Target, a bacterial VapC family toxin from a type II toxin-antitoxin system: MIIDTSAIVAIVKGEPDAEALLVTMRDAESLRMPTPNALELSIVLGPGRLDRLMDLLQQLGIRLIDFTHQHLLVAQHAHATYGRGSGSKAKLDFGDCMVYALAKVLDEPLLFKGDDFAHTDITPAR

Starting antibody Fv: VH: QVQLVQSGAEMKKPGSSVKVSCKASGGKFSLSFIDWVRQAPGQGLEWMGGILPIFGKIKYAEKFQGRLTITADRATNTAYMELSSLRFEDTAIYYCARDDILNLREPLIYYWGQGTLVTVSS VL: DIVMTQSPLSLPVTPGEPASISCRSNQSLRSNLGSYRLNWYLQRPGQSPQVLIYFARKRSPGVPDRFSGSGSGTDFTLKISRVEAEDVGVYYCMQSLQLPYTFGPGTKVDIK

Predicted complex (target, then binder):
């Protein structure tokens, strides 16, 4: 299972579905996130939380996966197909394309919050 | 206010088991890491293991693997530790401690219970 | 496992004077993000431990500013600028870099 930044943000902020997101992660065989999306998390959560965020990712068993050239090619195609200016309703941003790429390369479902991937070919984890 | 209240002192015989409870109030129990730390008489502190109640994953220090079971009951906001095959050297004060996912500015192992004395004697 | 040591193991103090406690680890406590995963706890007589300092230098909420932490790598120090009677107890360092979390043997701080 690939974890988008939005799922972790929802958990850390205690949004209404935080527990449901955690249950979904608990039942998965593996939890992975691309290294750039971990950086996005630290930026979104702001200063003073980075060390505890990294502790949380480790405690949840989320493995950070290096972003490779293969991932780049998939992300570039994803942006052309689903990004802003593509005509798609998905409107994937910078971080979305990178997590999309990992999910496509590994052929795994993606855990996310909101409509970011609703108009893509990504398999939702829930 | 976050509080942890532990069960009372226990007298146990070698080879038996003990189960210690830790009832949490305040915050969201499901989104809290609960750790167990013990202290033998006149000795220092020893981390034993931990759980995230909603997640159900349990981490044990290797020396307790096979003897220690940590569980959580989300309906009662209570964590438990059970230590089996008790020995004289398991005589200690057992603490539960807590930190919350919702506050990443607070340290790990931040809120502590009052401790539970377990005495192992024949 | 990461081995933690402390010195001194016993520290008699006079109220109003400074105190200093050393903690050492057998490997670097530097995380991949540059933080030092070293924490200081105080256990007052008959009480549960409380965290004073985390990430080597950050004071826990409500901890007086007479307590400060410093150090890097494998060597860390807790300082009390002016000891008060309520500072009596056992001070433990703890590493939180990797499981299992491990504590130092403690430093007993006592008056005189």
């Amino acid at each position: 299972m690939i974890i988008d930044t939005s799922a972790i943000v929802a958990i850390v902020k205690g949004e209404p579905d935080a527990e449901a997101l955690l249950v979904t992660m608990r039942d998965a065989e593996s939890l992975r996130m691309p290294t750039p999306n971990a950086l996005e998390l630290s930026i979104v959560l702001g200063p003073g939380r980075l060390d505890r965020l990294m502790d949380l990712l480790q405690q949840l068993g989320i493995r950070l996966i290096d972003f490779t050239h293969q991932h780049l090619l998939v992300a570039q195609h994803a942006h052309a197909t689903y990004g802003r200016g593509s005509g798609s309703k998905a409107k994937l941003d910078f971080g979305d394309c990178m997590v999309y790429a990992l999910a496509k390369v590994l052929d795994e479902p993606l855990l996310f919050k909101g409509d970011d991937f609703a108009h893509t070919d990504i398999t939702p984890a829930r | 206010q976050v509080q942890l209240v532990q069960s009372g002192a226990e007298m146990k015989k070698p080879g038996s088991s003990v189960k210690v409870s830790c009832k949490a109030s305040g915050g969201k129990f499901s989104l809290s890491f609960i750790d167990w730390v013990r202290q033998a008489p006149g000795q220092g502190l020893e981390w034993m293991g931990g759980i995230l109640p909603i997640f159900g994953k349990i981490k044990y220090a290797e020396k307790f693997q096979g003897r220690l079971t940590i569980t959580a009951d989300r309906a009662t906001n209570t964590a438990y530790m059970e230590l089996s095959s008790l020995r004289f050297e398991d005589t200690a004060i057992y603490y539960c401690a807590r930190d919350d996912i919702l506050n990443l500015r607070e340290p790990l192992i931040y809120y502590w219970g009052q401790g539970t004395l377990v005495t192992v004697s024949s | 496992d990461i081995v933690m040591t402390q010195s001194p193991l016993s520290l008699p103090v006079t109220p109003g004077e400074p105190a200093s406690i050393s903690c050492r680890s057998n490997q670097s406590l530097r995380s991949n993000l540059g933080s030092y995963r070293l924490n200081w706890y105080l256990q007052r007589p008959g009480q549960s431990p409380q965290v004073l300092i985390y990430f080597a230098r950050k004071r826990s909420p409500g901890v007086p500013d007479r307590f400060s932490g410093s150090g890097s790598g494998t060597d860390f120090t807790l300082k009390i600028s002016r000891v008060e009677a309520e500072d009596v107890g056992v001070y433990y360092c703890m590493q939180s870099l990797q499981l299992p979390y491990t504590f130092g043997p403690g430093t007993k701080v006592d008056i005189k």

The site is mostly helical. It offers a nonpolar surface, including I11, V12, L22, M25, L53, L56 and L60, alongside the basic R49 and R52 and the acidic E19, D51 and D55. Target residues carry no prefix, while H: and L: mark the antibody's heavy and light chains, each numbered sequentially.

At the start, CDR-H2 lies against L22 and R26, CDR-H3 reaches V12, R52 and L56, and CDR-L1 meets D51 and D55. All structures here are models, and every verdict on binding is a prediction computed from them, with nothing measured. Each trial edits the reference, the best design so far, and its edits are kept only if it improves on that design.

## Trial 1: H:104 and L:37

H:L104N + L:R37H is predicted to impair binding severely. In the reference, H:L104 of CDR-H3 nestles among V12, R49, R52 and L53, and L:R37 of CDR-L1 forms salt bridges with D51 and D55. The variant cannot be placed reliably, so its contacts are unknown. Asparagine is probably too polar for the first role, and histidine too short and weakly charged for the second.

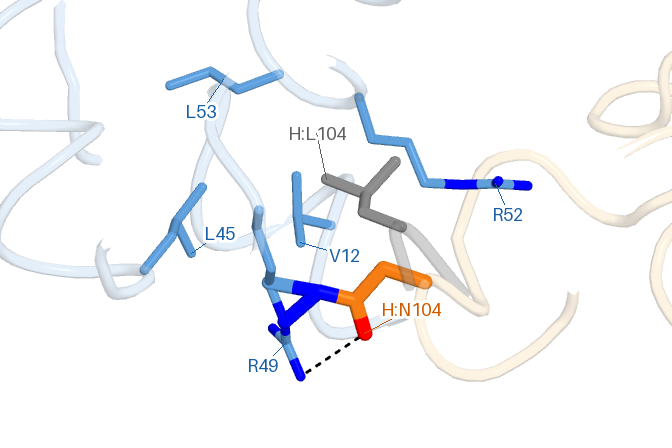
H:L104N beside V12, R49, R52 and L53, with the old side chain gray, the new one orange and target residues blue. Each close-up shows one of several predicted models, with close polar atoms joined by dashes; the discussion ignores those that don't recur across predictions.

## Trial 2: H:55 and H:107

With H:F55W + H:P107Y, predicted affinity falls. Tryptophan in CDR-H2 meets the same residues as phenylalanine: L22, M25, R26 and L60. Tyrosine in CDR-H3 finds no lasting partner where proline grazed R52, and H:I101 loses V12. The added bulk, or the loss of proline's rigidity, may unsettle the fit.

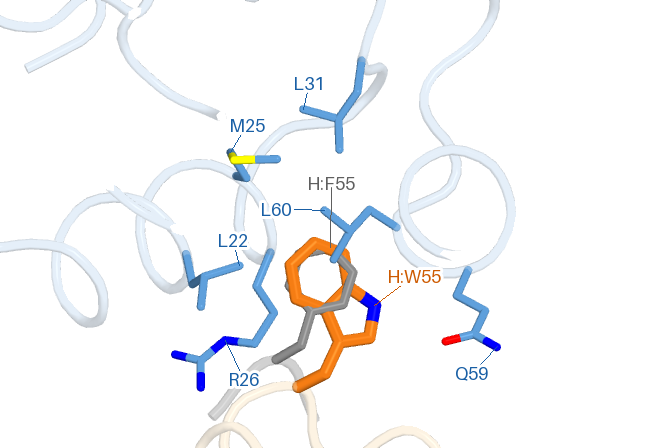
H:F55W with L22, M25, R26 and L60.

## Trial 3: H:102 and H:103

H:L102V + H:N103D leaves predicted binding about the same. Valine, like leucine, only brushes the stretch from I11 to G14. H:D103 gains backbone hydrogen bonds with V12 and R49, but H:I101 slips off V12, so gains and losses within CDR-H3 may cancel.

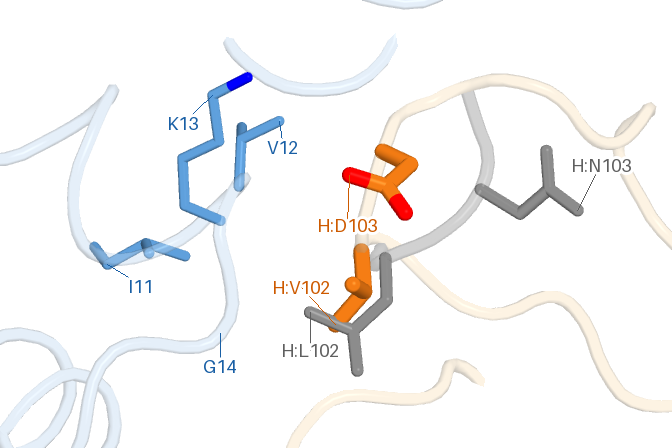
H:L102V + H:N103D near I11, V12, K13 and G14.

## Trial 4: H:28 and H:102

The pair H:K28L + H:L102V is predicted to be harmless. In CDR-H1, lysine only skims G14, and leucine makes no stable contact. H:V102 now rests against I11 and V12, but H:F33 loses L56 and Q59, a trade that appears to be even.

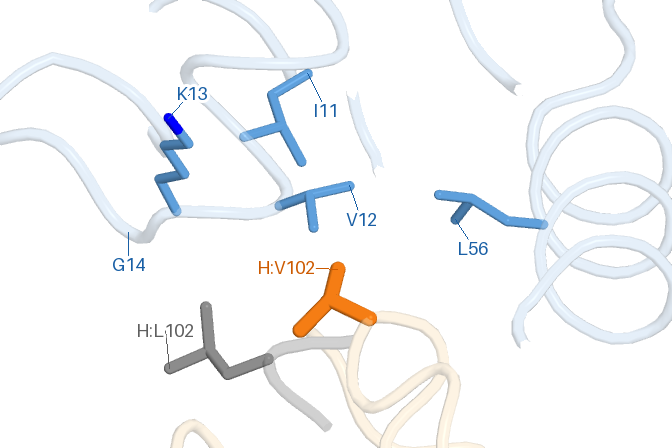
H:L102V with I11, V12 and L56.

## Trial 5: H:55, H:99 and H:104

Predicted affinity falls sharply with H:F55V + H:D99G + H:L104N. These edits remove the ring lying against L22 and L60, the CDR-H3 salt bridge to R52, and the leucine beside V12. No dependable complex emerges. H:L104N recurs from trial 1, which casts suspicion on it without isolating its effect.

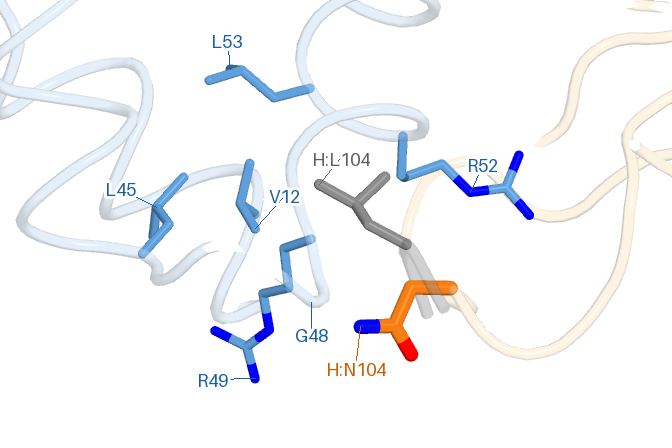
H:L104N amid V12, R49, R52 and L53.

## Trial 6: H:105 and H:108

H:R105D + H:L108G is predicted to improve binding. H:R105 donated a hydrogen bond to the P47 backbone but held its positive charge close to R49. Aspartate turns that repulsion into a salt bridge, the likeliest source of the gain. Glycine gives up most of leucine's contact with R52, while H:D100 gains a backbone hydrogen bond to that residue. Both CDR-H3 edits enter the reference.

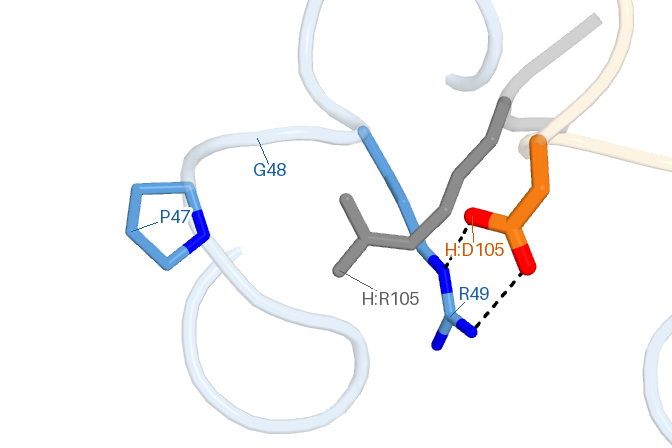
H:R105D next to P47, G48 and R49.

## Trial 7: H:102 and L:31

The variant H:L102V + L:S31K is predicted to bind better. In CDR-L1, serine scarcely reached D51, whereas the longer, positive lysine forms a salt bridge with D55 and a hydrogen bond with Q58. H:V102 keeps I11 but lets go of L56, which H:L104 picks up. Since the earlier pairs containing H:L102V were neutral, lysine is the more plausible contributor. Both edits are carried forward.

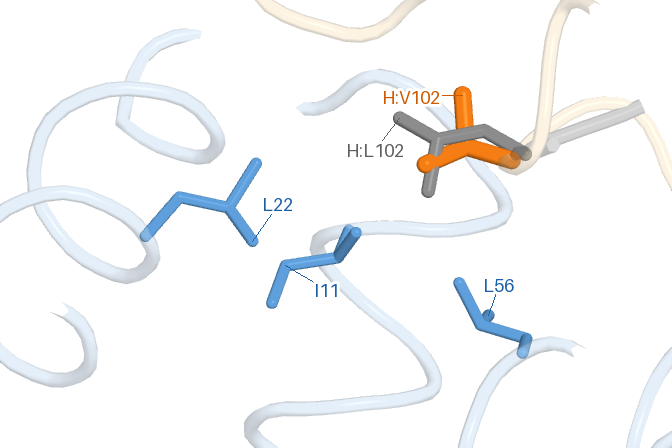
H:L102V with I11, L22 and L56.

## Trial 8: H:103 and H:106

Predicted affinity holds steady with H:N103D + H:E106L. Both CDR-H3 positions hydrogen-bond to R52 through their backbones, before and after. Such bonds need no particular side chain, which may explain the tolerance. The reference stays.

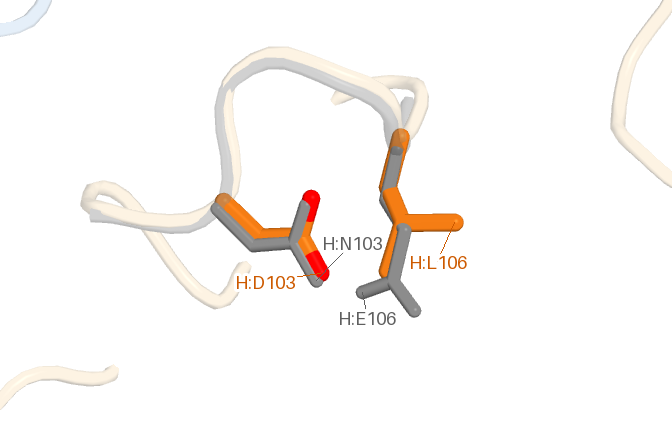
H:N103D + H:E106L, with no target residue near enough to draw.

## Trial 9: H:102 and H:107

H:V102L + H:P107K is predicted to be harmful. The restored leucine regains L56, and lysine donates a hydrogen bond to the G48 backbone. However, L:K58 loses its own bond to G48, and H:E106 its bond to R52. Lysine may simply displace an existing partner, while removing proline could loosen the loop.

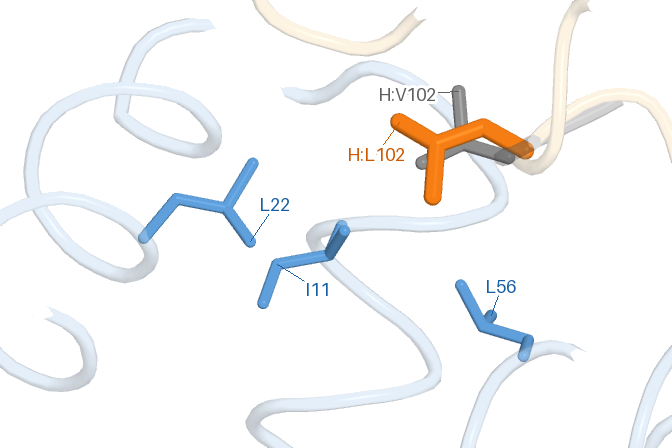
H:V102L with I11, L22 and L56.

## Trial 10: L:33 and L:60

L:L33G + L:S60A makes no appreciable difference to predicted binding. L:L33 touched the target in the starting design but no longer does so consistently, and L:S60 of CDR-L2 is similarly disengaged. Their replacements also stay clear, so little seems to be at stake.

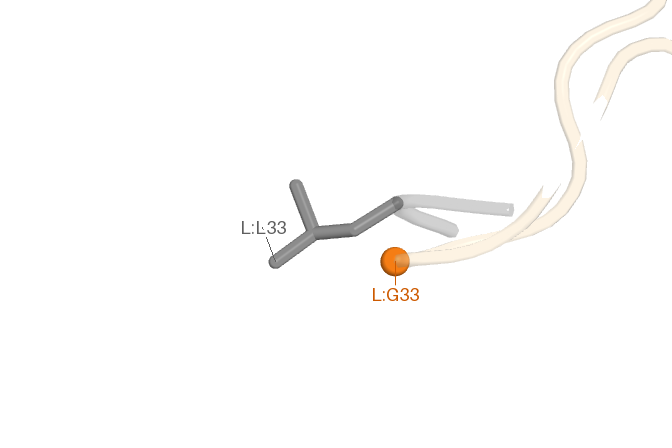
L:L33G, with no target residue close enough to show.

## Trial 11: H:52 and H:107

With H:L52M + H:P107N, the antibody is predicted to bind worse. Methionine in CDR-H2 exchanges a glancing contact with Q59 for one with L60. Asparagine lies against R52 and hydrogen-bonds to it, though L:K58 again loses G48. The contacts do not clearly explain the decline; proline may matter for loop shape.

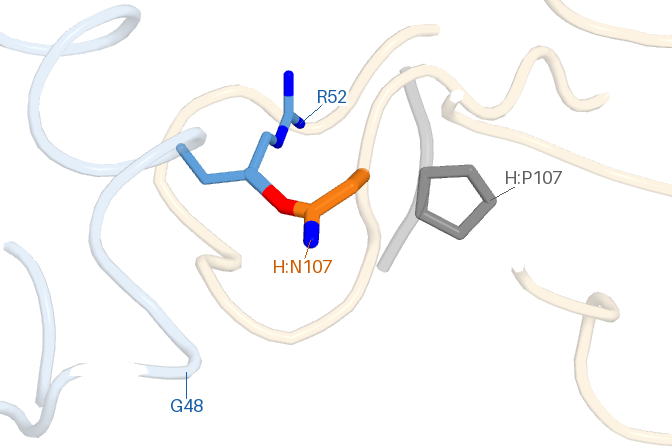
H:P107N beside G48 and R52.

## Trial 12: H:55, H:108 and L:31

A large drop in predicted affinity follows H:F55Y + H:G108D + L:S31's current lysine becoming isoleucine (L:K31I). Tyrosine keeps R26 and L60, adds L22 and M25, and hydrogen-bonds to the L60 backbone. Aspartate, like glycine, hardly reaches R52. Isoleucine forfeits lysine's links to D55 and Q58, probably a major cost, although H:V102 also loses I11 and H:N103 its bond to R52.

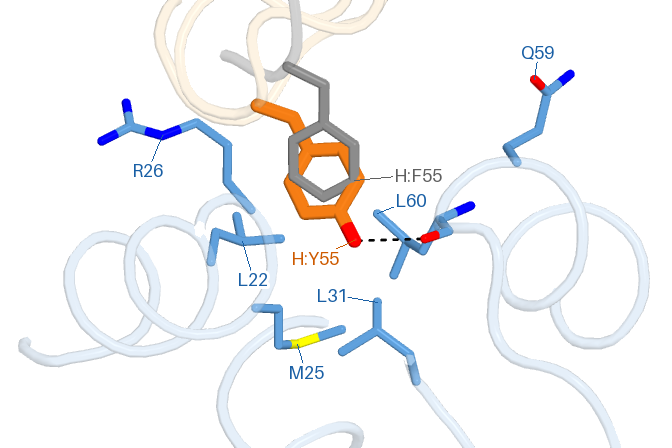
H:F55Y with L22, M25, R26 and L60.

## Trial 13: H:101, H:104 and H:107

H:I101W + H:L104I + H:P107W is predicted to be very harmful. In the reference, H:I101 touches L56, H:L104 fits among V12, R49, R52, L53 and L56, and H:P107 skirts R52. The variant's placement is too uncertain to assign contacts. All the new residues are hydrophobic, so the trouble may be shape, from bulky rings or isoleucine's branch close to the backbone.

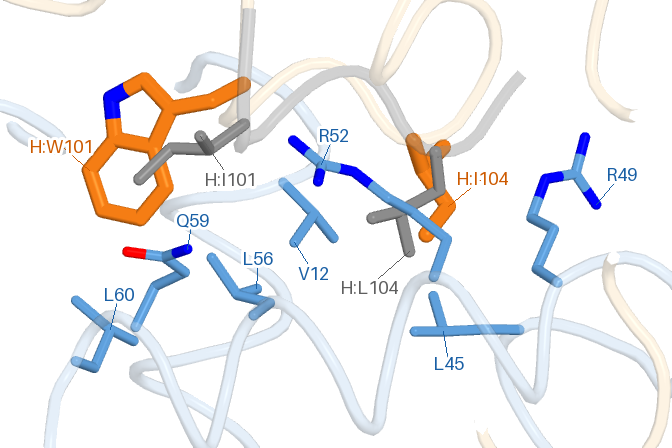
H:L104I + H:I101W with V12, R49, R52, L56 and Q59.

## Trial 14: H:30, H:31 and H:106

Predicted affinity rises with H:S30Y + H:L31G + H:E106L. In CDR-H1, serine only grazed E19, whereas tyrosine spreads across A18, E19 and L22. Glycine surrenders leucine's contact with L22, perhaps making room, and H:F55 regains L22 and M25. H:L106 keeps the backbone bond to R52, as in trial 8. Broader coverage of this helix likely explains the gain, and all three edits join the reference.

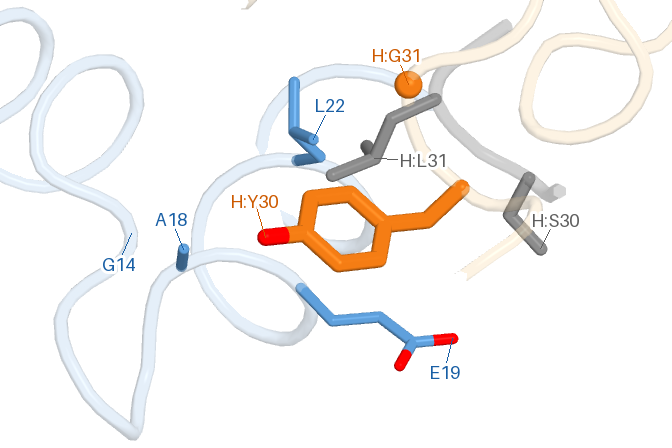
H:S30Y + H:L31G with A18, E19 and L22.

## Trial 15: H:55 and L:37

The pair H:F55G + L:R37T is predicted to impair binding greatly. Glycine abandons L22, M25 and L60, keeping only a trace of contact with R26. Threonine, short and neutral, loses the salt bridges to D51 and D55, and nearby L:K31 and L:S35 lose hydrogen bonds. Either edit could account for much of the damage.

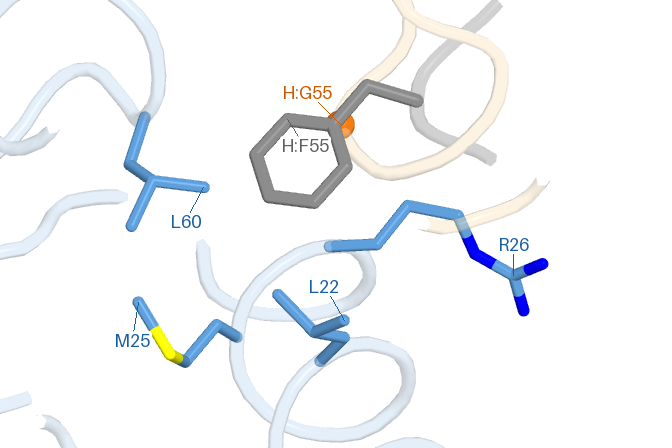
H:F55G with L22, M25, R26 and L60.

## Trial 16: H:101 and L:34

H:I101L + L:G34D is predicted to bind worse. Leucine retains Q59 but loses isoleucine's contact with L56. In CDR-L1, aspartate finds no partner where glycine lay near D51, and L:S35 loses its backbone bond to D51. Poorer nonpolar fit and repulsion between acids are both plausible causes.

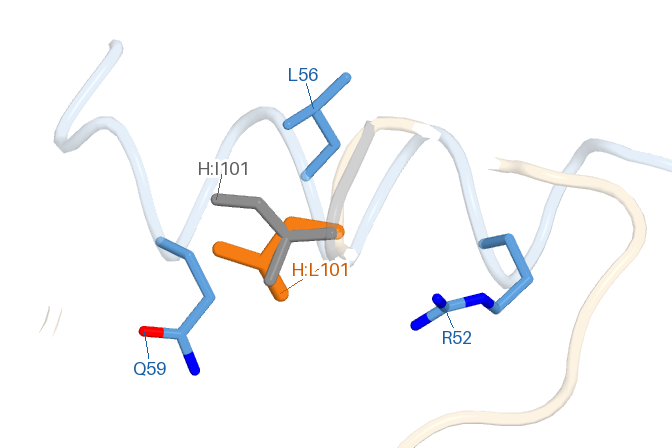
H:I101L with R52, L56 and Q59.

## The resulting design

The best design overall comes from trial 14. It carries H:S30Y + H:L31G + H:L102V + H:R105D + H:E106L + H:L108G + L:S31K, has a confidently modeled interface, and is predicted to bind far better than the start.

Final sequence: VH: QVQLVQSGAEMKKPGSSVKVSCKASGGKFYGSFIDWVRQAPGQGLEWMGGILPIFGKIKYAEKFQGRLTITADRATNTAYMELSSLRFEDTAIYYCARDDIVNLDLPGIYYWGQGTLVTVSS VL: DIVMTQSPLSLPVTPGEPASISCRSNQSLRKNLGSYRLNWYLQRPGQSPQVLIYFARKRSPGVPDRFSGSGSGTDFTLKISRVEAEDVGVYYCMQSLQLPYTFGPGTKVDIK

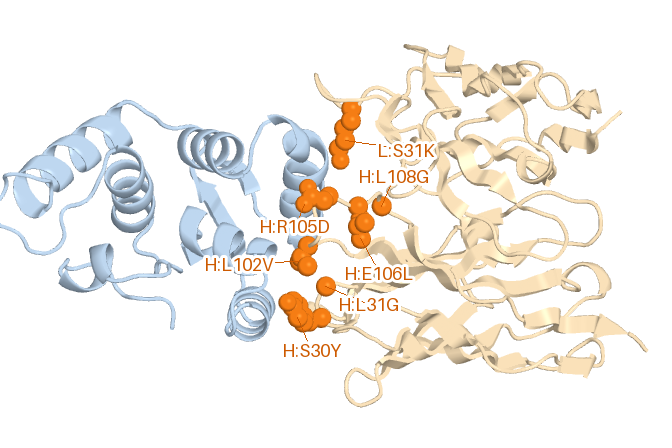
The final complex, with the target pale blue, the antibody pale orange and the side chains that differ from the start as orange spheres.

## What the target wants

Because edits always came in groups, preferences at single positions remain inferences. The predictions favor well-fitted hydrophobic side chains: leucine at H:104 among V12, L53 and L56, isoleucine at H:101 against L56, and phenylalanine at H:55 across L22, M25 and L60. Tyrosine at H:30, accompanied by glycine at H:31, extends that coverage to A18 and E19.

They also favor complementary charges. Aspartates at H:99 and H:105 answer R52 and R49, while L:R37 and L:K31 supply long, positive side chains for the D51 and D55 patch. H:103 and H:106 bond through the backbone and appear more permissive.

The models argue against a positive charge facing R49, an acid beside D51, a polar residue at H:104, and loss of the ring at H:55 or the charges at L:31 and L:37. Proline is also best kept at H:107: despite its slight contact, every variant that replaces it is predicted to bind worse.